User: What is the target?

Advisor: It is a bacterial metalloregulator, a transcription factor of the ArsR/SmtB family.

User: Where does this 86-residue minibinder sit on it?

Target: MKDAVRLFKALGDPTRLRIVKLLERGELCVCQLTAALGMGQSRISRHLAVLKDAGLIEDRREGKWVHYRLRRRDAARAICSCYAGLDDDDAVRTDQRAARNARPLAPCPGHAHKPQL

Starting binder: DIIDIMVIAGKALAKSKKAQELLKKAENEKDDEKKYEIVVEIIEKYGGKGSEAGKKLLKVLKSLKNHYEYFNIFLKFLIALMNLYS

The predicted pose of the binder on its target:
């Protein structure tokens, strides 16, 4: 029960809500989330860690890529509906499309393999 | 897992139009302490009475007493879950 305050505190962050909304249509890697949100990968990775600890998302390995997905789509839909302005925002729909189209050429930072430079 | 408990409770609440009306009315209450006590009573009656999930949800509510900012986020989330299943 000590985790209840932590969970609902985590749900109060606008960036984390945008991440949940982006994942509603399918799994994404950190690079796709970075492209959609315009934030650094380290910041996105920290938000993903908080969401994973809260039980809202999980990771899935596909070769060298780490994908993040919603653990419970019904919970995610309910969370997004609490912030109804996000559901009908054309910018959010554009972000989702941009995230989908931004497939990385190399594994994202949340993967065990280091990116090549 | 707290989210799994809340999903179960949302489904239970969605089965009762009375619970839905009472929760939506309680959300309009401006006094957070009064709102909290009303919601506890509603969940006791409609939120999976006698089930392990209902008991665990009431423990979640107890941990949110005097954390009314987070209690209000909890309530919004619970109502949204209830609406999803109604």
């Amino acid at each position: 029960m000590k985790d209840a305050v932590r969970l609902f505190k985590a749900l109060g962050d606008p960036t984390r809500l945008r991440i949940v909304k982006l994942l509603e249509r399918g799994e994404l890697c950190v690079c796709q989330l970075t492209a959609a949100l315009g934030m650094g990968q380290s910041r996105i990775s920290r938000h993903l860690a908080v969401l994973k600890d809260a039980g809202l998302i999980e990771d899935r390995r596909e070769g060298k890529w780490v994908h993040y997905r919603l653990r419970r789509r019904d919970a995610a839909r309910a969370i997004c509906s609490c912030y109804a302005g996000l559901d009908d925002d054309d910018a959010v729909r554009t972000d989702q499309r941009a995230a989908r189209n931004a497939r990385p050429l190399a594994p994202c930072p949340g993967h065990a393999h280091k990116p090549q430079l | 897992d707290i989210i799994d408990i809340m999903v179960i409770a949302g489904k239970a609440l969605a089965k009762s139009k009375k619970a839905q009306e009472l929760l939506k009315k309680a959300e309009n209450e401006k006094d957070d302490e009064k709102k909290y006590e009303i919601v506890v009573e509603i969940i006791e009656k409609y939120g999976g009475k006698g089930s392990e999930a209902g008991k665990k949800l009431l423990k979640v509510l107890k941990s949110l007493k005097n954390h009314y900012e987070y209690f209000n986020i909890f309530l919004k989330f619970l109502i949204a879950l209830m609406n999803l299943y109604s």

Advisor: Binder helices 1, 4 and 5 cover a largely hydrophobic site: the target's N-terminal helix around Phe8, loop residues Leu56, Arg71 and Arg72, and the helix bearing Asp74 and Ala78. All structures and outcomes here are computed, not measured. Each round is compared with the reference, the best design so far.

User: What does Y70W/F74W/L81K do?

Advisor: It brings a large predicted loss, with no reliable pose. In the reference, binder Tyr70 and Phe74 both meet target Phe8, and Leu81 rests on target Ala78. The tryptophans may crowd the site, while lysine puts charge against a nonpolar surface.

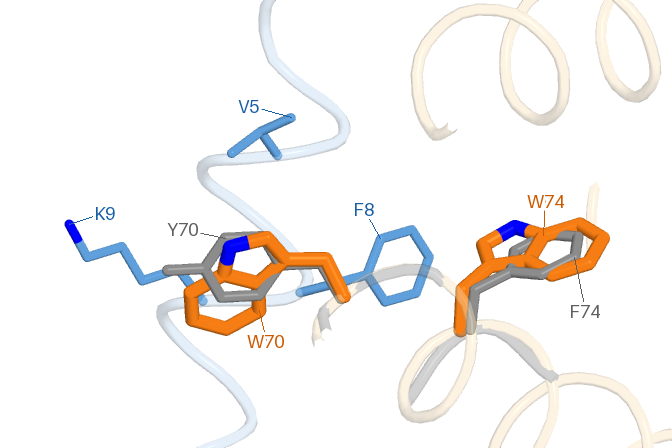
Y70W and F74W overlaid on the reference pose near Val5, Phe8 and Lys9, with old side chains gray, new ones orange and target residues blue. Here and below, any dashes link polar atoms that lie close in one sampled model; the text counts only contacts that most of the models share.

User: And M6E/H67N/F74Y?

Advisor: The predicted loss is large, and the binder's placement becomes uncertain. Its Met6 and Phe74 normally touch target Phe8, and its loop residue His67 touches target Val5. A carboxylate and a hydroxyl beside that ring could be costly to bury.

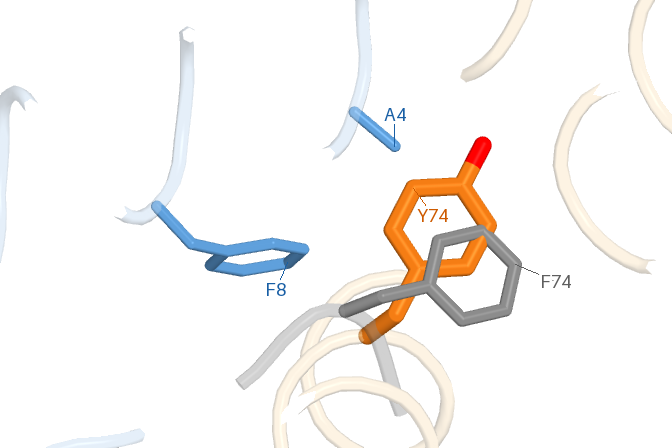
F74Y beside target Ala4 and Phe8.

User: How does I3N/F77M fare?

Advisor: It gives a large predicted loss, without a dependable pose. Binder Ile3 lies against target Leu7 and Leu56, and binder Phe77 spans target Ala75, Ala78 and Ile79. Polar asparagine and flexible methionine may fill those spaces poorly.

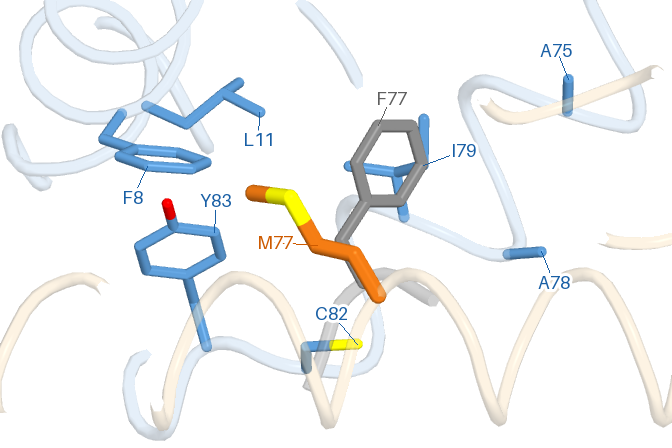
F77M among target residues including Ala75, Ala78 and Ile79.

User: What about I3A/V7A?

Advisor: A large predicted loss follows, and the docking is unsettled. Both mutations shorten side chains on binder helix 1, probably removing Ile3's packing against the target leucines and Val7's against target Arg72. Hydrophobic character without bulk seems insufficient for this pair.

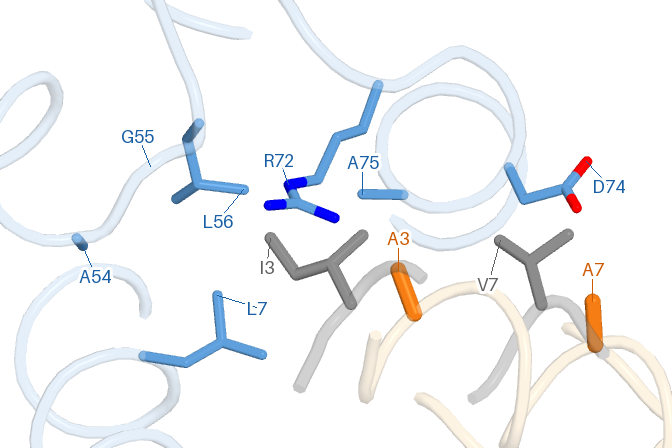
I3A and V7A facing target Leu7, Leu56 and Arg72.

User: What happens with L64F/L81I?

Advisor: That is a predicted loss. On binder helix 4, Phe64 keeps leucine's contacts with target Ala4, Val5 and Phe8, but binder Ile2 and His67 lose nearby contacts, perhaps displaced by the ring. Binder Ile81, branched closer to its backbone than leucine, only grazes target Ala78.

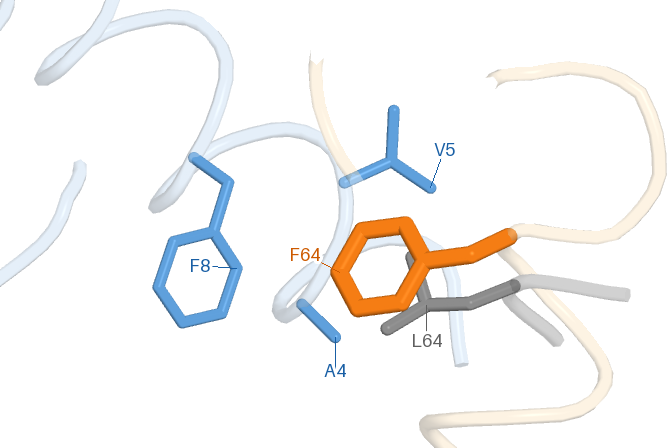
L64F against target Ala4, Val5 and Phe8.

User: And D1E/F74Y/A80L?

Advisor: The result is a large predicted loss, with no trustworthy pose. In the reference, binder Asp1 forms a salt bridge with target Arg71, and binder Ala80 sits against target Ala78, where leucine may not fit. F74Y has now featured in two losses, though never alone.

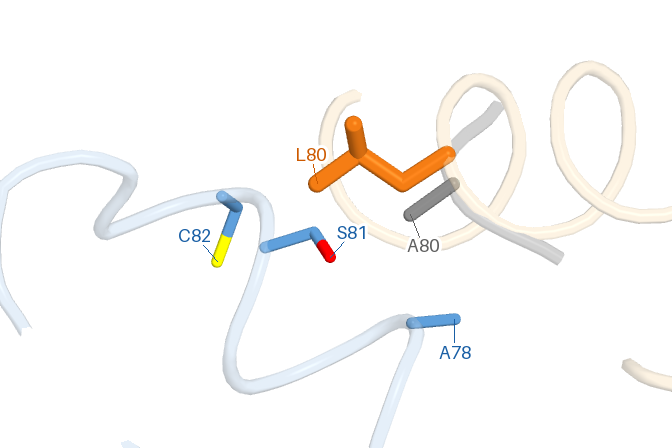
A80L near target Ala78, Ser81 and Cys82.

User: What does I2T/F74M do?

Advisor: It yields a predicted gain and becomes the reference. Binder Thr2 keeps target Ala4 and Leu7, trading Asp3 for Phe8. Binder Met74 still meets Phe8, and binder Ile3 adds target Gly55. Smaller or more flexible side chains may let the helices settle together, though neither mutation can be credited alone.

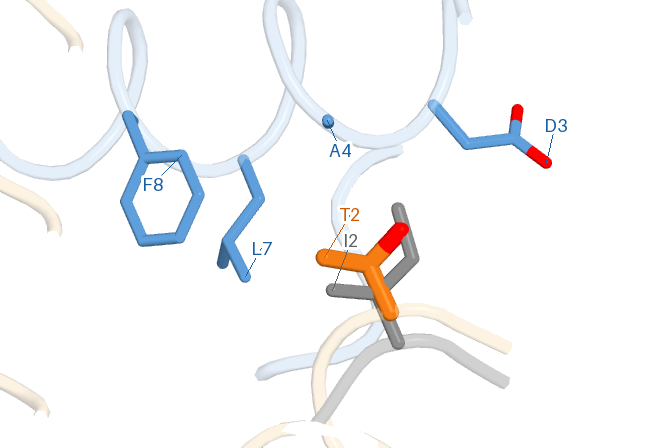
I2T beside target Asp3, Ala4, Leu7 and Phe8.

User: How about L64F/Y70I/F77E?

Advisor: This produces a large predicted loss and no clear pose. All three binder positions border target Phe8 in the reference. Isoleucine lacks Tyr70's reach across target Val5 to Lys9, and glutamate replaces Phe77's ring with a charge, probably a poor match for that hydrophobic patch.

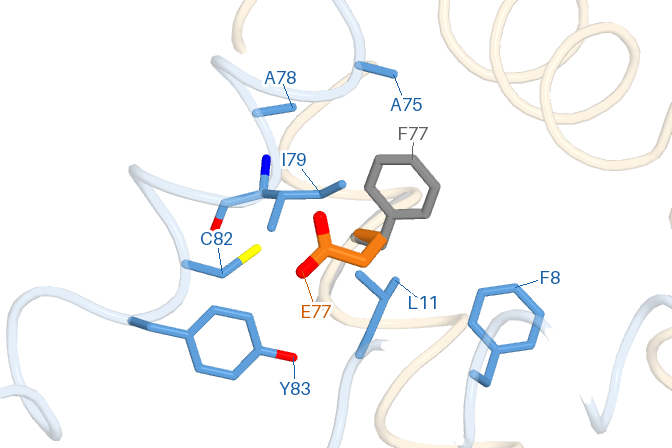
F77E overlaid on the reference pose near target Phe8, Ala75, Ala78 and Ile79.

User: And T2L/L81I?

Advisor: The pair causes a large predicted loss. Binder Leu2 keeps target Ala4 and Leu7 but gives up Phe8, as do binder Met6 and Leu64, suggesting a shift across the site. Binder Ile81 again hardly reaches target Ala78.

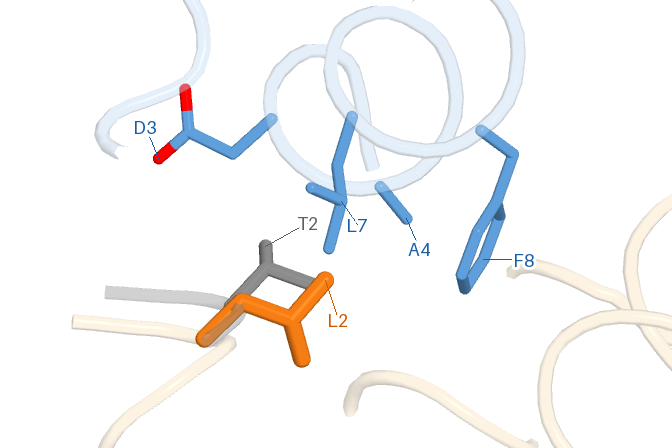
T2L beside target Asp3, Ala4, Leu7 and Phe8.

User: What comes of V7K/I73E?

Advisor: A large predicted loss. Binder Lys7 forms a salt bridge with target Asp74, but sits near the positive Arg72 that valine packed against. Binder Glu73 trades target Leu11 for Gly12 and a hydrogen bond to Tyr83, while staying against Phe8. Binder Ile3 and Asp4 also lose target loop contacts. The new polar bonds apparently cannot offset these costs.

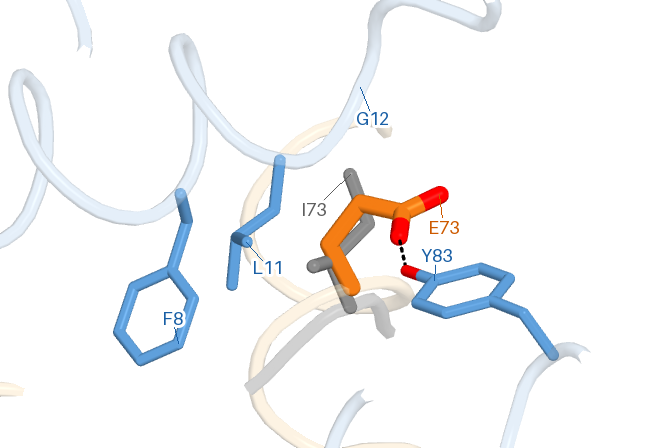
I73E among target Phe8, Leu11, Gly12 and Tyr83.

User: What about S63L/I73V/L81A?

Advisor: It comes out as a predicted loss. Binder Leu63 still touches target Met1, and binder Val73 keeps target Phe8 and Leu11, but binder Ala81 scarcely reaches target Ala78. Binder Ile3 also leaves target Gly55 and Leu56, so looser packing may be responsible.

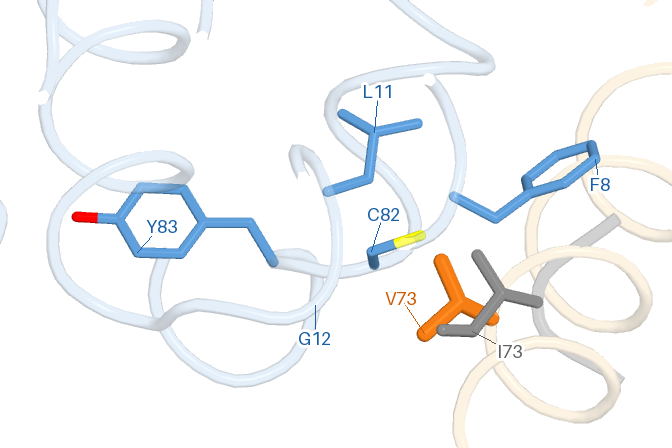
I73V near target Phe8 and Leu11.

User: And D4E/I8N/S63E?

Advisor: These give a predicted gain and are carried into the reference. Where serine touched target Met1, binder Glu63 packs against target Ala4 and hydrogen-bonds to its backbone. A carboxylate suits the start of a helix, where backbone amides are free, which may explain the result. Binder position 8 has no steady target contact before or after, and binder Glu4 loses aspartate's salt bridges to target Arg71 and Arg72, so those appear dispensable.

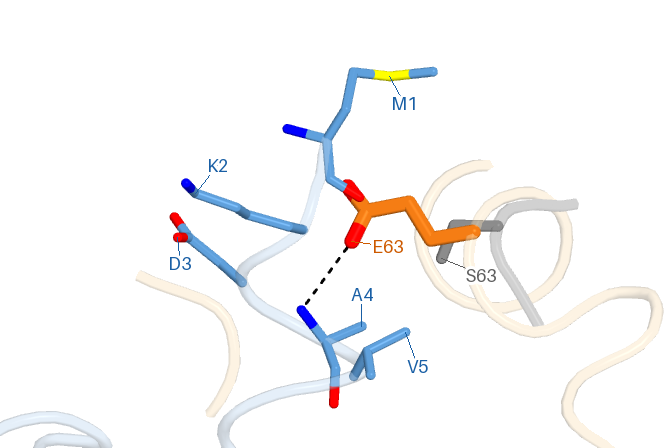
S63E beside target Met1 through Val5.

User: How does I3K/Y70K/I73L do?

Advisor: The predicted loss is large, leaving no credible pose. Binder Ile3 normally nestles among target Leu7, Gly55, Leu56 and Arg72, and binder Tyr70 reaches target Lys9, so both lysines could meet like charges. The milder I73L, facing target Phe8 and Leu11, cannot be judged separately.

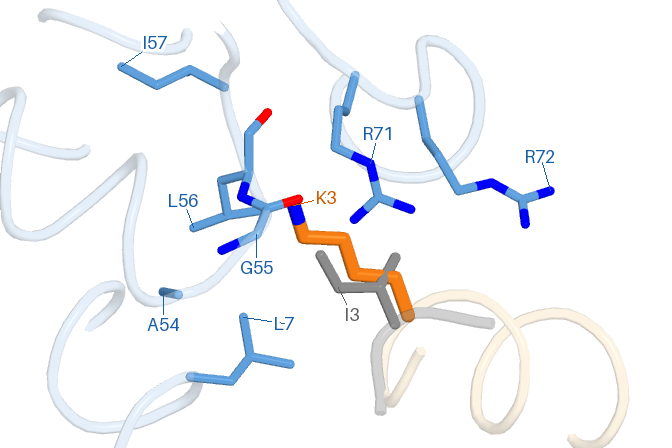
I3K overlaid on the reference pose near target Leu7, Leu56 and Arg72.

User: What about E4V/V60I/L64A?

Advisor: There is a large predicted loss. Binder position 4 remains marginal, and binder Ile60 meets target Ala4 more firmly than valine did. But binder Ala64 loses steady contact with target Ala4, Val5 and Phe8, and binder Glu63's hydrogen bond disappears. Leu64 probably anchors helix 4.

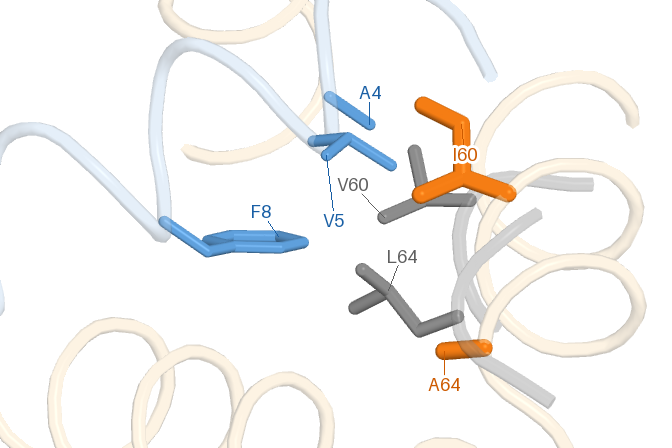
L64A and V60I facing target Ala4, Val5 and Phe8.

User: And T2W/M6W/F77Y?

Advisor: Together they make a large predicted loss. Binder Trp2 gives up target Leu7 and bonds to Asp3's backbone, while binder Trp6 adds Leu7 to its Phe8 contact. Binder Tyr77 leaves target Ala75 and Ala78 and hydrogen-bonds to Tyr83. The bulk seems to rearrange the interface, with binder Ile3 and Leu64 each losing a partner.

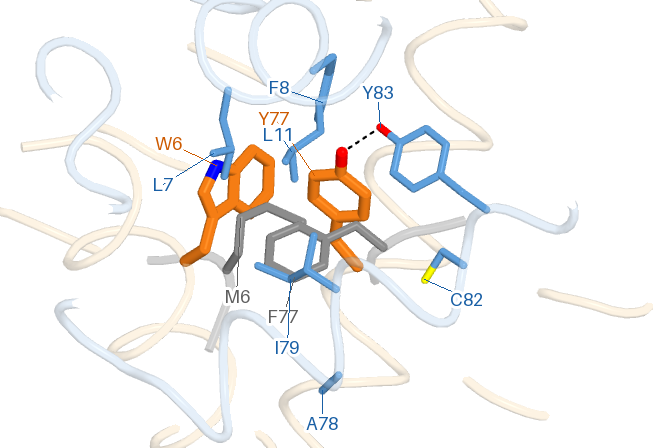
F77Y and M6W near target Leu7, Phe8, Ile79 and Tyr83.

User: What does T2I/F77Y/A80I do?

Advisor: It leads to a large predicted loss. Binder Ile2 adds target Asp3 and Phe8, but binder Tyr77 abandons phenylalanine's partners for target Leu11 and Cys82. Binder Ile80 moves from target Ala78 to Cys82, and binder Ile3 leaves target Gly55 and Leu56. In both tyrosine variants, the hydroxyl may be drawing residue 77 out of place.

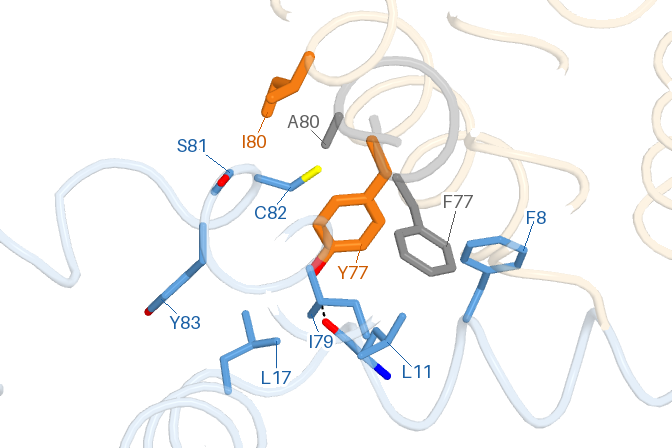
F77Y and A80I near target Leu11, Ile79 and Cys82.

User: And E37D/I38L?

Advisor: The prediction is essentially unchanged, so the reference stays. Both mutations are conservative and lie on binder helix 3, with no steady target contact before or after.

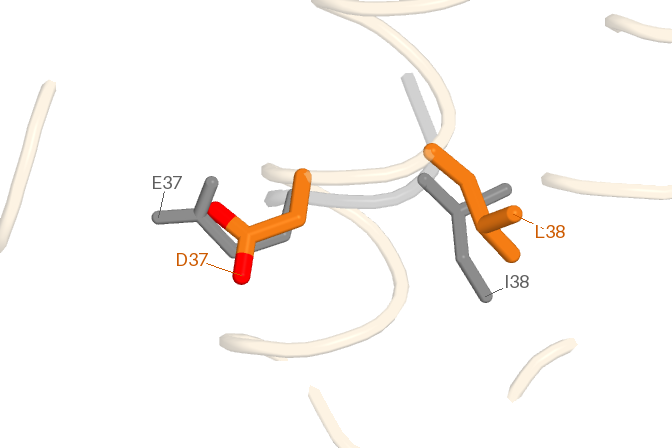
E37D and I38L, with no target residue close enough to show.

User: Which design is best overall?

Advisor: The one carrying I2T/D4E/I8N/S63E/F74M, a large predicted gain over the start, with a confidently modelled interface.

Final binder: DTIEIMVNAGKALAKSKKAQELLKKAENEKDDEKKYEIVVEIIEKYGGKGSEAGKKLLKVLKELKNHYEYFNIMLKFLIALMNLYS

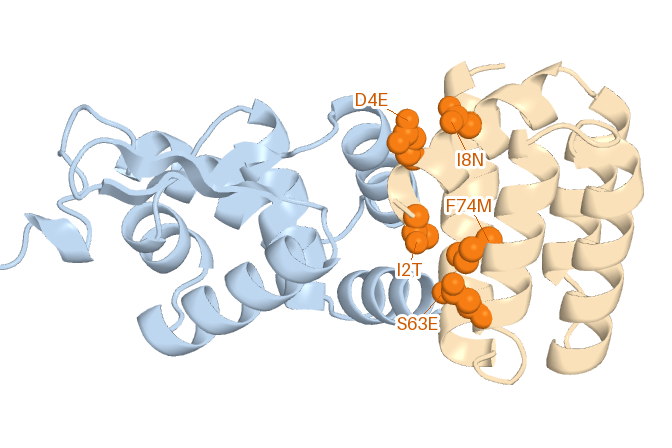
The final complex, with the target pale blue, the binder pale orange and side chains changed from the start as orange spheres.

User: What does this target want from a binder?

Advisor: The predictions favor a close hydrophobic fit around target Phe8, supplied by binder Met6, Leu64, Tyr70, Ile73, Met74 and Phe77. Binder Ile3 and Val7 cover the target's loop residues, while small Ala80 and longer Leu81 meet target Ala78. Compact threonine appears to suit binder position 2.

Polar bonds are favored at the edges: binder Asp1 with target Arg71, binder Glu63 with target Ala4's backbone, and binder Tyr85 with target Asp74.

The predictions argue against charges in the hydrophobic patch, lysines near the target's basic residues, shrinking binder Ile3, Leu64 or Leu81, and crowding the site with larger rings. Because the mutations came in groups, each single-position preference remains an inference.